User: The surface to be covered is a mostly helical face of dihydroneopterin aldolase, a bacterial enzyme of folate synthesis. Small, greasy residues fill its middle, with charged ones, many of them arginines, around them. The binder is a nanobody, and both chains are numbered sequentially from their first residue.
Target sequence: MSAIELRGLSCRAKVGVPDRERRKRQRVVLDLTLSLDLAAAALSDDLKDSVDYGAVEVAVRRAVEAGEFKLLERLADAALDAALAVDGRIRGASVRAVKQPAVMPKTEAVVVHLSKSRQSRP
Starting nanobody: QVQLVESGGGLVQPGGSLRLSCAASRSNIEDLIVGWYRQAPGKERESVASHVLEDVTNYADSVKGRFTISRDNAKNTVYLQMNSLKPEDTAVYYCTTYDFRGGRYSWGQGTQVTVSS

Here is the predicted structure of the unmutated complex.
């Protein structure tokens, strides 16, 4: 299965269960994988045969930064839905959303990993 | 909480054309990703077309060159122009939007398109 990866998308997001945690934006870093058939683009060298991953990056960043989320899982789901909304030729996507947890000083990061296929949601 | 209502479906002969409309209410579609999906009986739902910000459009390979998605922000309406219709295009067509603020999809109830001799 071919894929395009967008790695290290650094976003500033309102995320956290207590309202206070959402008043200031927190850094959340996303690694996004888009599953799709790349054979036609590899042969034609034509952008129309591939996914515009710049457009995907913009849509995902906007969803994460314009939204407000209690759970990192909800943020991750919103990011996946944004990516899938850009181009229906994306068969599925996965995301790793990484946040440093202020209340767990001995834990380097919390990572939420979600995957979604076209079958389960648009 | 955008509300979506599709119209314009019907029965058409192969080679014919239809224009689907999707009227949105309760929210403005201007800053949303909009799209069309379809589902044929016994088949999985598939994306047909998407219209992303700044007039970026994408199409399923099976409809490319025959279908055109557009939007009219002033009328808060999304369109799907379907030309050169084939029996394989027979399906229920759904309008969808993705709202960045909530990170959620909205779906219409669907409109039936039947392409048959």
């Amino acid at each position: 299965m071919s894929a395009i990866e967008l790695r290290g998308l650094s976003c500033r997001a309102k995320v956290g269960v207590p309202d206070r945690e959402r008043r200031k934006r927190q850094r959340v870093v996303l690694d996004l994988t888009l599953s799709l058939d790349l054979a036609a683009a590899a042969l034609s060298d034509d952008l129309k045969d591939s996914v515009d991953y710049g457009a995907v990056e913009v849509a995902v960043r906007r969803a994460v930064e314009a939204g407000e989320f209690k759970l990192l899982e909800r943020l991750a789901d919103a990011a996946l839905d944004a990516a899938l909304a850009v181009d229906g030729r994306i068969r599925g996507a996965s995301v790793r959303a990484v946040k440093q947890p202020a209340v767990m000083p001995k834990t380097e990061a919390v990572v939420v990993h979600l995957s979604k296929s076209r079958q389960s949601r648009p | 909480q955008v509300q979506l209502v599709e119209s314009g479906g019907g029965l058409v002969q192969p080679g014919g054309s239809l224009r689907l409309s999707c009227a949105a209410s309760r929210s403005n579609i201007e800053d949303l990703i909009v799209g069309w999906y379809r589902q044929a009986p016994g088949k999985e739902r598939e994306s047909v077309a998407s219209h992303v910000l700044e007039d970026v459009t994408n199409y399923a390979d099976s409809v490319k060159g025959r279908f055109t998605i557009s939007r009219d922000n002033a009328k808060n309406t999304v369109y799907l122009q379907m030309n050169s219709l084939k029996p394989e295009d027979t399906a229920v067509y759904y309008c969808t939007t993705y709202d960045f603020r909530g990170g959620r999809y909205s779906w219409g109830q669907g409109t039936q398109v039947t392409v048959s001799s």
How does the starting design sit on that surface?

Reply: Its CDR3 does much of the work. The binder's Tyr98, Phe100 and Tyr105 lie over a helical patch of the target that includes Ala59, Ala63, Asp81, Ala82 and Ala85, while the backbones of binder Gly102 and Gly103 hydrogen-bond to target Arg74. CDR1 adds Ile33 against Ala85. CDR2 lines up along Val86 and Asp87, with Leu53 reaching Arg62. All of this, poses and binding effects alike, is computed; nothing here has been measured.

User: Start with CDR2. In the mutant N58W, what happens when tryptophan replaces the asparagine beside target Val86 and Asp87?

Reply: It ranks far lower, so the starting design remains the current lead. Asn58 hydrogen-bonds to the backbone of target Val86 and rests against Asp87. With Trp58 the model finds no placement it trusts, so no new contacts can be read. A likely reason is that the large ring neither fits the space nor replaces the small polar group.

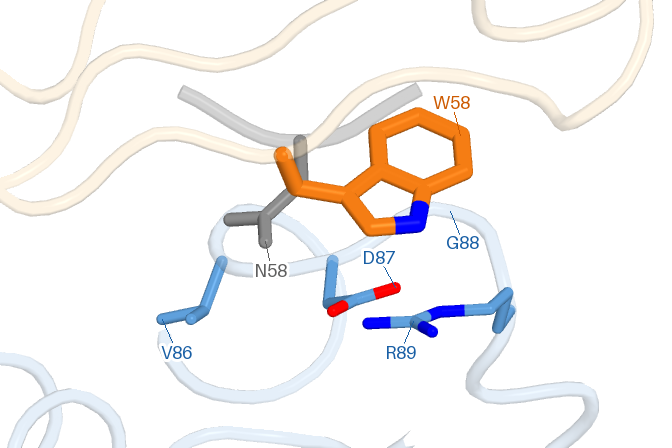
Close-up of N58W, with the old side chain in gray, the new one in orange, and the target's Val86, Asp87, Gly88 and Arg89 in blue. Dashes in these pictures mark polar contacts in a single prediction; the discussion ignores those that don't recur across predictions.

User: Next is L53Y, also in CDR2, where leucine touches target Arg62. Does tyrosine do better?

Reply: No, it comes out behind in the prediction, and the lead stays. Tyr53 touches target Val58 instead of Arg62. Elsewhere, binder Lys64 gains a salt bridge with target Asp49, but binder Tyr98 loses Ala63 and binder Arg104 loses its contact with Arg74. The likely cost is this loosening of CDR3, which the new contacts don't offset.

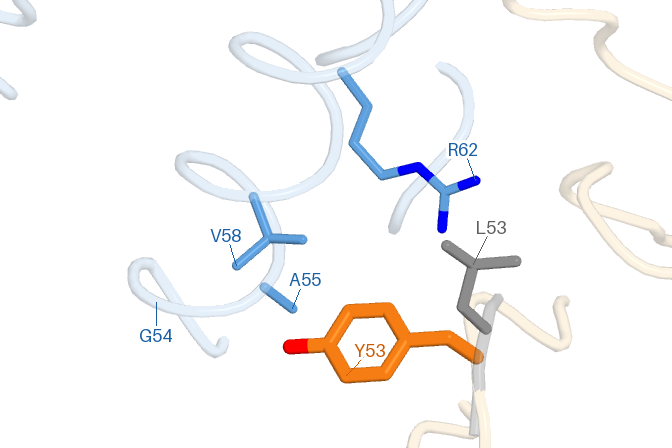
Close-up of L53Y with the target's Gly54, Ala55, Val58 and Arg62.

User: And S50I? That serine sits in CDR2 and hydrogen-bonds to the backbone of target Val86.

Reply: This substitution is expected to hurt, so it is not kept. Ile50 gives up the hydrogen bond and lies against target Val86 and Asp87. Binder Ile33 also reaches Val86, and Lys64 pairs with Asp49. Against that, binder Tyr98 loses Ala63 and its bond to the Ala78 backbone, and Gly102 loses its bond to Arg74. Isoleucine cannot hydrogen-bond through its side chain, which probably matters here.

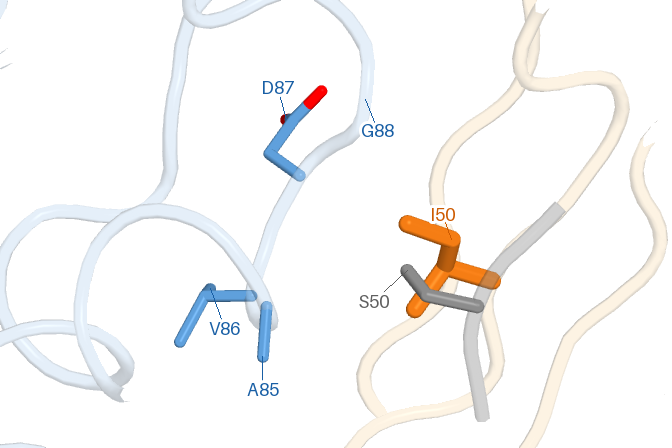
Close-up of S50I with the target's Ala85, Val86, Asp87 and Gly88.

User: Moving to CDR3, what does G103I do? The glycine's backbone bonds to target Arg74.

Reply: It underperforms in silico by a wide margin, leaving the lead unchanged. The model offers no reliable position for Ile103, so the fate of the backbone bond is unknown. Glycine has no side chain, and the added bulk may simply not be accommodated.

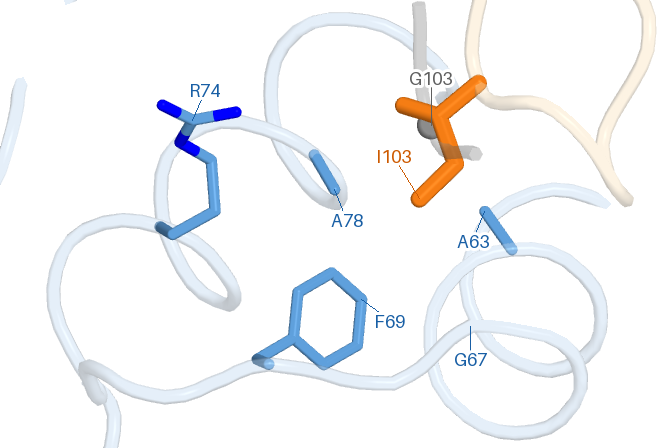
Close-up of G103I with the target's Ala63, Gly67, Phe69, Arg74 and Ala78.

User: I33V looks like a gentle change in CDR1, where isoleucine rests on target Ala85. Is it gentle?

Reply: Not according to the prediction: the mutant ranks far lower and is dropped. Valine is just as greasy but slightly smaller, so it may fill the space against Ala85 less well. That is a modest reason for a large drop, and with no dependable pose for Val33, the contacts can't explain the rest.

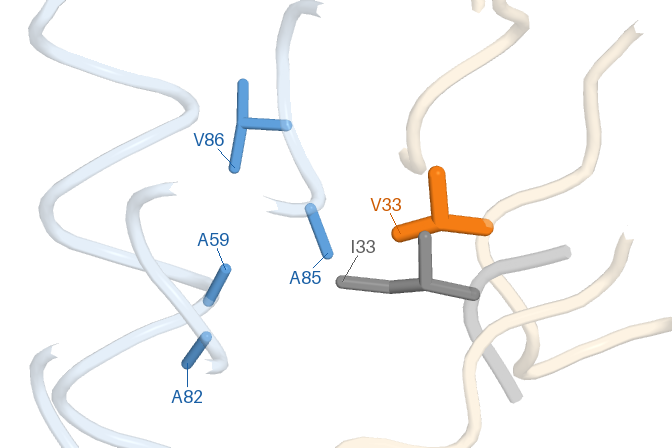
Close-up of I33V with the target's Ala59, Ala82, Ala85 and Val86.

User: What about Y105R in CDR3? The tyrosine lies on target Asp81 and Ala85 and hydrogen-bonds to the backbone of both.

Reply: It falls far behind in the prediction, and the lead holds. An arginine near an aspartate might sound attractive, but the model doesn't place Arg105 with any confidence. Arginine is charged and has no aromatic ring, so it is probably a poor stand-in beside Ala85.

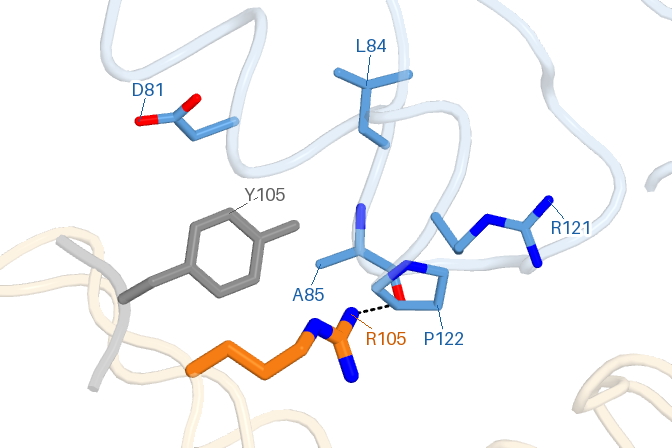
Close-up of Y105R with the target's Asp81, Leu84, Ala85, Arg121 and Pro122.

User: Then Y98N, still in CDR3. Tyr98 touches target Ala63, Asp81, Ala82 and Ala85, and bonds to the backbone of Ala78.

Reply: This one is expected to hurt badly, and it is not carried forward. Asn98 has no trustworthy pose. Asparagine is polar and much smaller than tyrosine, so it likely cannot cover the same alanine-rich patch.

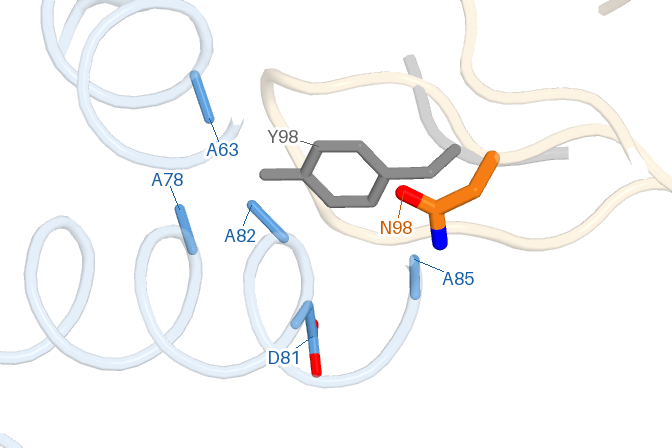
Close-up of Y98N with the target's Ala63, Ala78, Asp81, Ala82 and Ala85.

User: V52M keeps a greasy side chain in CDR2, against target Val86. How does it fare?

Reply: It ranks far lower, and the starting design still leads. The model can't settle Met52 at the interface. Since methionine is also nonpolar, the difference more likely lies in its longer, more flexible chain.

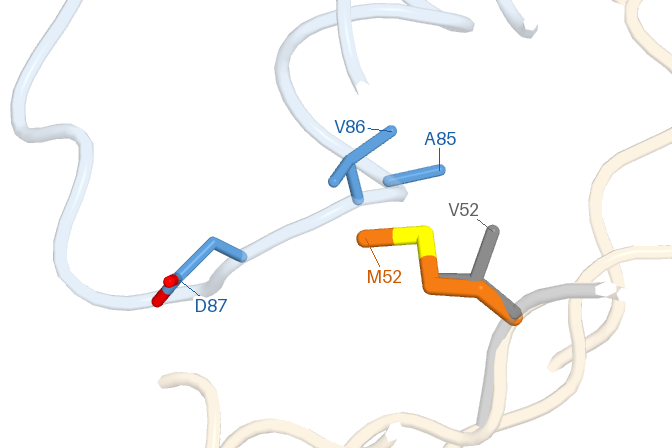
Close-up of V52M, the variant laid onto the earlier design's pose, with the target's Ala85, Val86 and Asp87.

User: Back to position 105: Y105F removes only the hydroxyl. What then?

Reply: The mutant ranks higher and becomes the current lead. Phe105 loses the hydrogen bonds to the backbone of target Asp81 and Ala85, yet stays against both residues. Perhaps burying the hydroxyl cost more than its bonds returned; the ring contact, at least, is preserved.

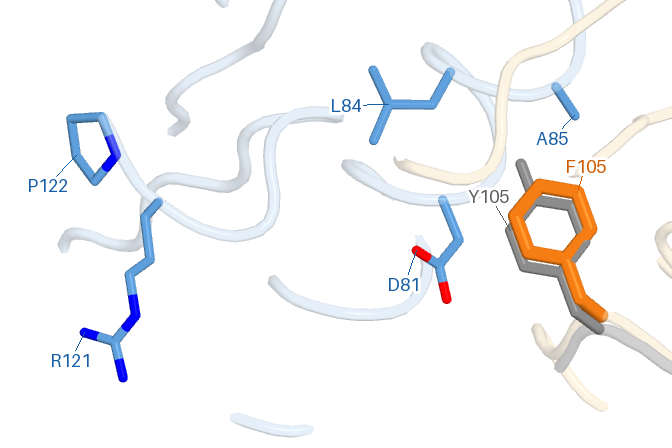
Close-up of Y105F with the target's Asp81, Leu84, Ala85, Arg121 and Pro122.

User: On that lead, F100K puts a lysine in CDR3 where phenylalanine touches target Ala59, Arg62 and Ala63. Does it work?

Reply: No, it underperforms in silico by a large margin, and Y105F stays in front. Lys100 gets no confident placement. A positive charge next to target Arg62 and two alanines is probably unwelcome where a neutral ring sat.

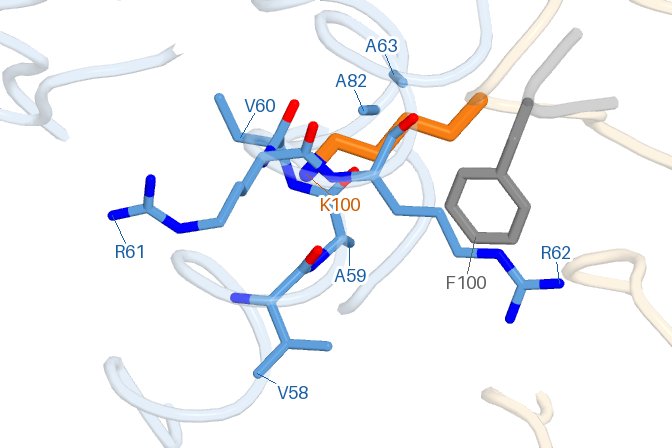
Close-up of F100K, the variant laid onto the earlier design's pose, with the target's Val58, Ala59, Val60, Arg61, Arg62, Ala63 and Ala82.

User: Consider a double mutant in CDR3, Y98I/G103W. It swaps the tyrosine on the alanine patch and the glycine beside target Arg74.

Reply: The pair comes out far behind in the prediction, so neither substitution is kept. No reliable pose emerges for Ile98 or Trp103. Losing the ring at 98 and adding bulk at 103 could each contribute, but this mutant can't separate them.

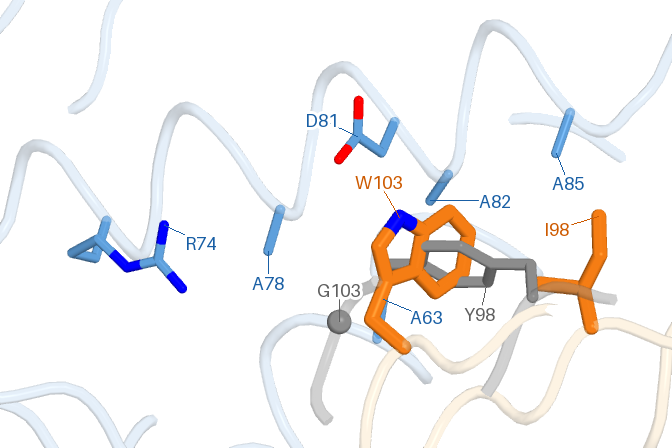
Close-up of Y98I/G103W with the target's Ala63, Arg74, Ala78, Asp81, Ala82 and Ala85.

User: Y59H is at the edge of CDR2, where tyrosine only just comes near target Arg89. Does histidine change anything?

Reply: Hardly: it ranks level with the lead, which is retained. His59 is as marginal to Arg89 as Tyr59 was. With so little contact before or after, a flat result is unsurprising.

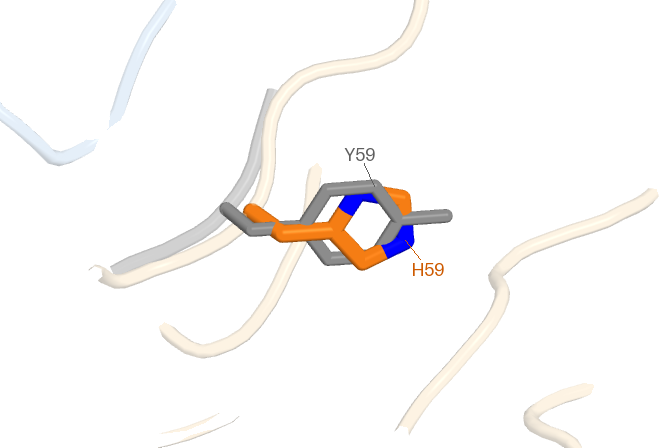
Close-up of Y59H, where no target residue is close enough to be drawn.

User: Now Y98F, which trims the hydroxyl from the CDR3 tyrosine that bonds to the target's Ala78 backbone.

Reply: It neither outperforms nor underperforms in silico, so the lead keeps Tyr98. Phe98 loses the bond to Ala78 but still covers target Ala63, Asp81, Ala82 and Ala85. The aromatic ring therefore seems to matter more than the hydroxyl.

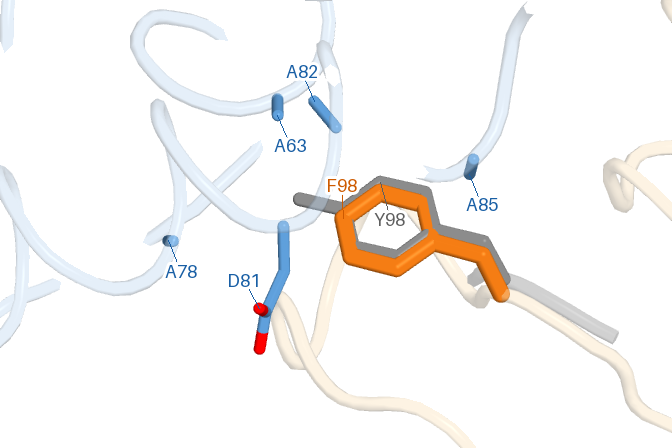
Close-up of Y98F with the target's Ala63, Ala78, Asp81, Ala82 and Ala85.

User: What if Y98F is combined with a CDR2 change, as L53F/Y98F? Leu53 touches target Arg62.

Reply: The double mutant ranks higher and takes over as the current lead. Phe53 reaches target Val58 and Ala59 as well as Arg62, while Phe98 keeps its four neighbors. Because Y98F alone made no clear difference on the same background, the gain probably comes from Phe53 or from the pairing. A larger nonpolar ring suits those neighbors.

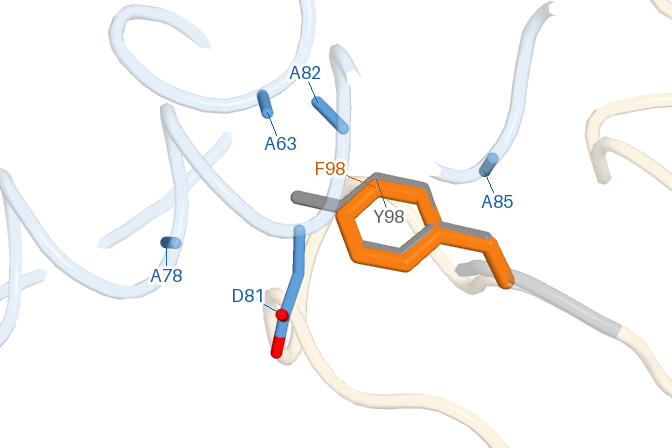
Close-up of the Y98F part of L53F/Y98F, with the target's Ala63, Ala78, Asp81, Ala82 and Ala85.

User: On this new lead, G102R puts arginine in CDR3 where the glycine's backbone bonds to target Arg74. Good or bad?

Reply: It comes out ahead in the prediction and becomes the current lead. The contacts don't explain why: the backbone bond disappears, and Arg102 is only marginally near Arg74, another positive residue. The gain is best taken as an unexplained prediction.

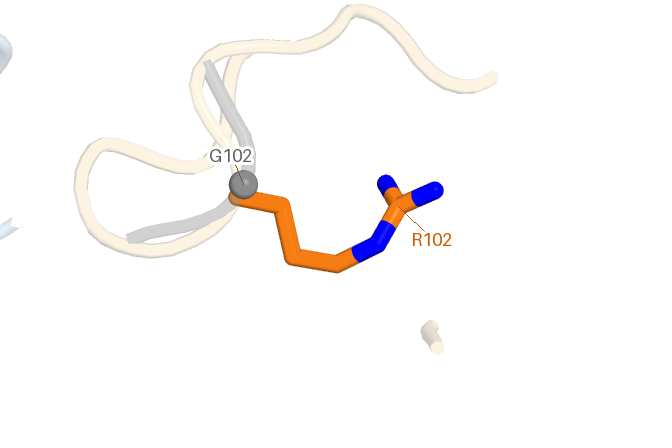
Close-up of G102R, where no target residue is close enough to be drawn.

User: And G103Q, next door, with its own backbone bond to target Arg74?

Reply: This substitution is expected to hurt, so Gly103 stays. Gln103 keeps the backbone bond, adds one from its side chain to the Ala63 backbone, and touches target Phe69 and Ala78. Lys64 also pairs with Asp49. However, binder Arg104 loses its contact with Arg74. More contacts don't mean a better rank here; the extra bulk may disturb the loop.

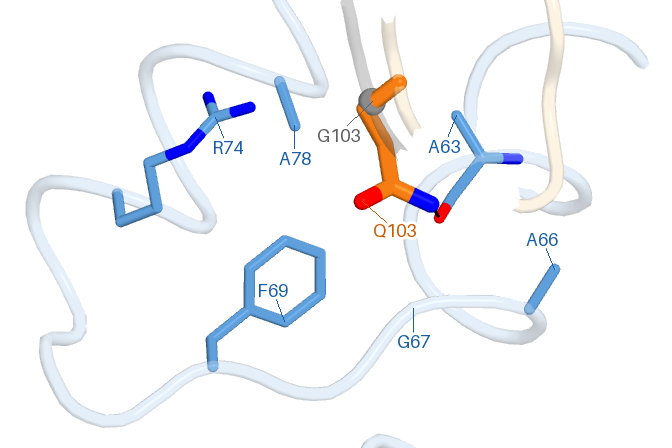
Close-up of G103Q with the target's Ala63, Ala66, Gly67, Phe69, Arg74 and Ala78.

User: F100Y adds a hydroxyl to the CDR3 ring over target Ala59, Arg62 and Ala63. Does that matter?

Reply: Not noticeably; it ranks about even, and the lead keeps Phe100. Tyr100 holds the same three contacts. Binder Asp31 gains a salt bridge with target Arg62, while binder Phe53 loses Ala59. The retained aromatic ring probably explains why so little changes.

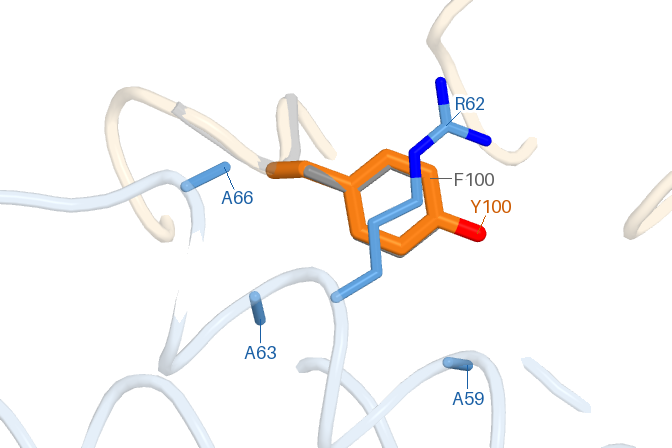
Close-up of F100Y with the target's Ala59, Arg62, Ala63 and Ala66.

User: One more pair, I33E/N58L: glutamate in CDR1 against target Ala85, and leucine in CDR2 beside target Val86 and Asp87.

Reply: It ranks far lower, and the lead is untouched. Neither new side chain has a believable pose. Glutamate puts a charge where a greasy group sat, and leucine cannot replace asparagine's hydrogen bond. Either could be to blame, as the two were not tested apart.

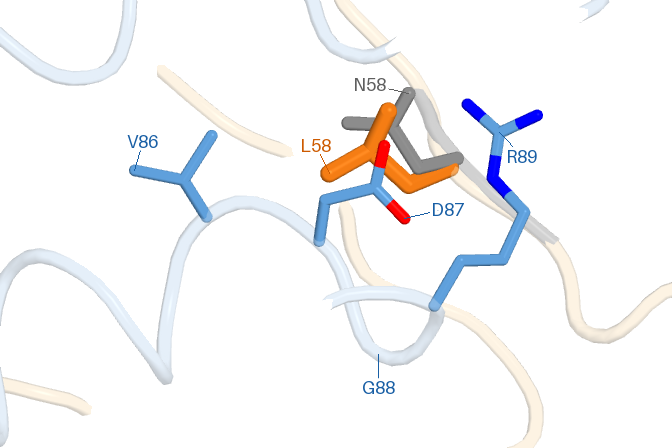
Close-up of the N58L part of I33E/N58L, the variant laid onto the earlier design's pose, with the target's Val86, Asp87, Gly88 and Arg89.

User: Which design is best overall, then?

Reply: The lead carrying L53F, Y98F, G102R and Y105F, which ranks far higher than the starting nanobody, with a confidently predicted interface.
Best design: QVQLVESGGGLVQPGGSLRLSCAASRSNIEDLIVGWYRQAPGKERESVASHVFEDVTNYADSVKGRFTISRDNAKNTVYLQMNSLKPEDTAVYYCTTFDFRRGRFSWGQGTQVTVSS

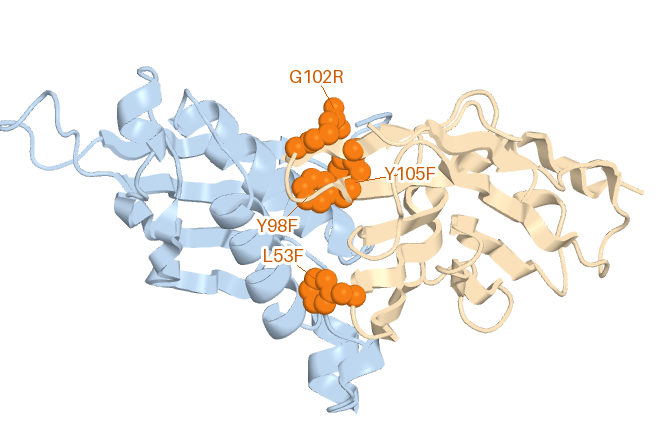
The whole final complex, with the target in pale blue, the binder in pale orange, and the side chains that differ from the start as orange spheres.

User: So what does this target want from a binder?

Reply: The predictions favor aromatic rings over the helical patch. At binder positions 98 and 100, phenylalanine and tyrosine rank alike, while asparagine at 98 and lysine at 100 fall far behind. At 105, phenylalanine is preferred to tyrosine, and arginine does badly. At 53, phenylalanine looks best, though it was tested only alongside Y98F; tyrosine there ranks below leucine.

Along target Val86 and Asp87, they favor small, well-fitted side chains: Ser50 and Asn58 for their hydrogen bonds, and Val52 for its compact, greasy contact. Ile33 should stay, since even valine ranks far lower. Gly103 is best left bare: isoleucine and glutamine both rank lower, and tryptophan failed in a pair. Arginine at 102 is favored, but for no visible reason.

What to avoid is bulk in the tight CDR2 positions or at 103, and charge or lost aromaticity over the alanines. Nor should contacts simply be counted: Y105F gave up hydrogen bonds and ranked higher, while G103Q gained contacts and ranked lower.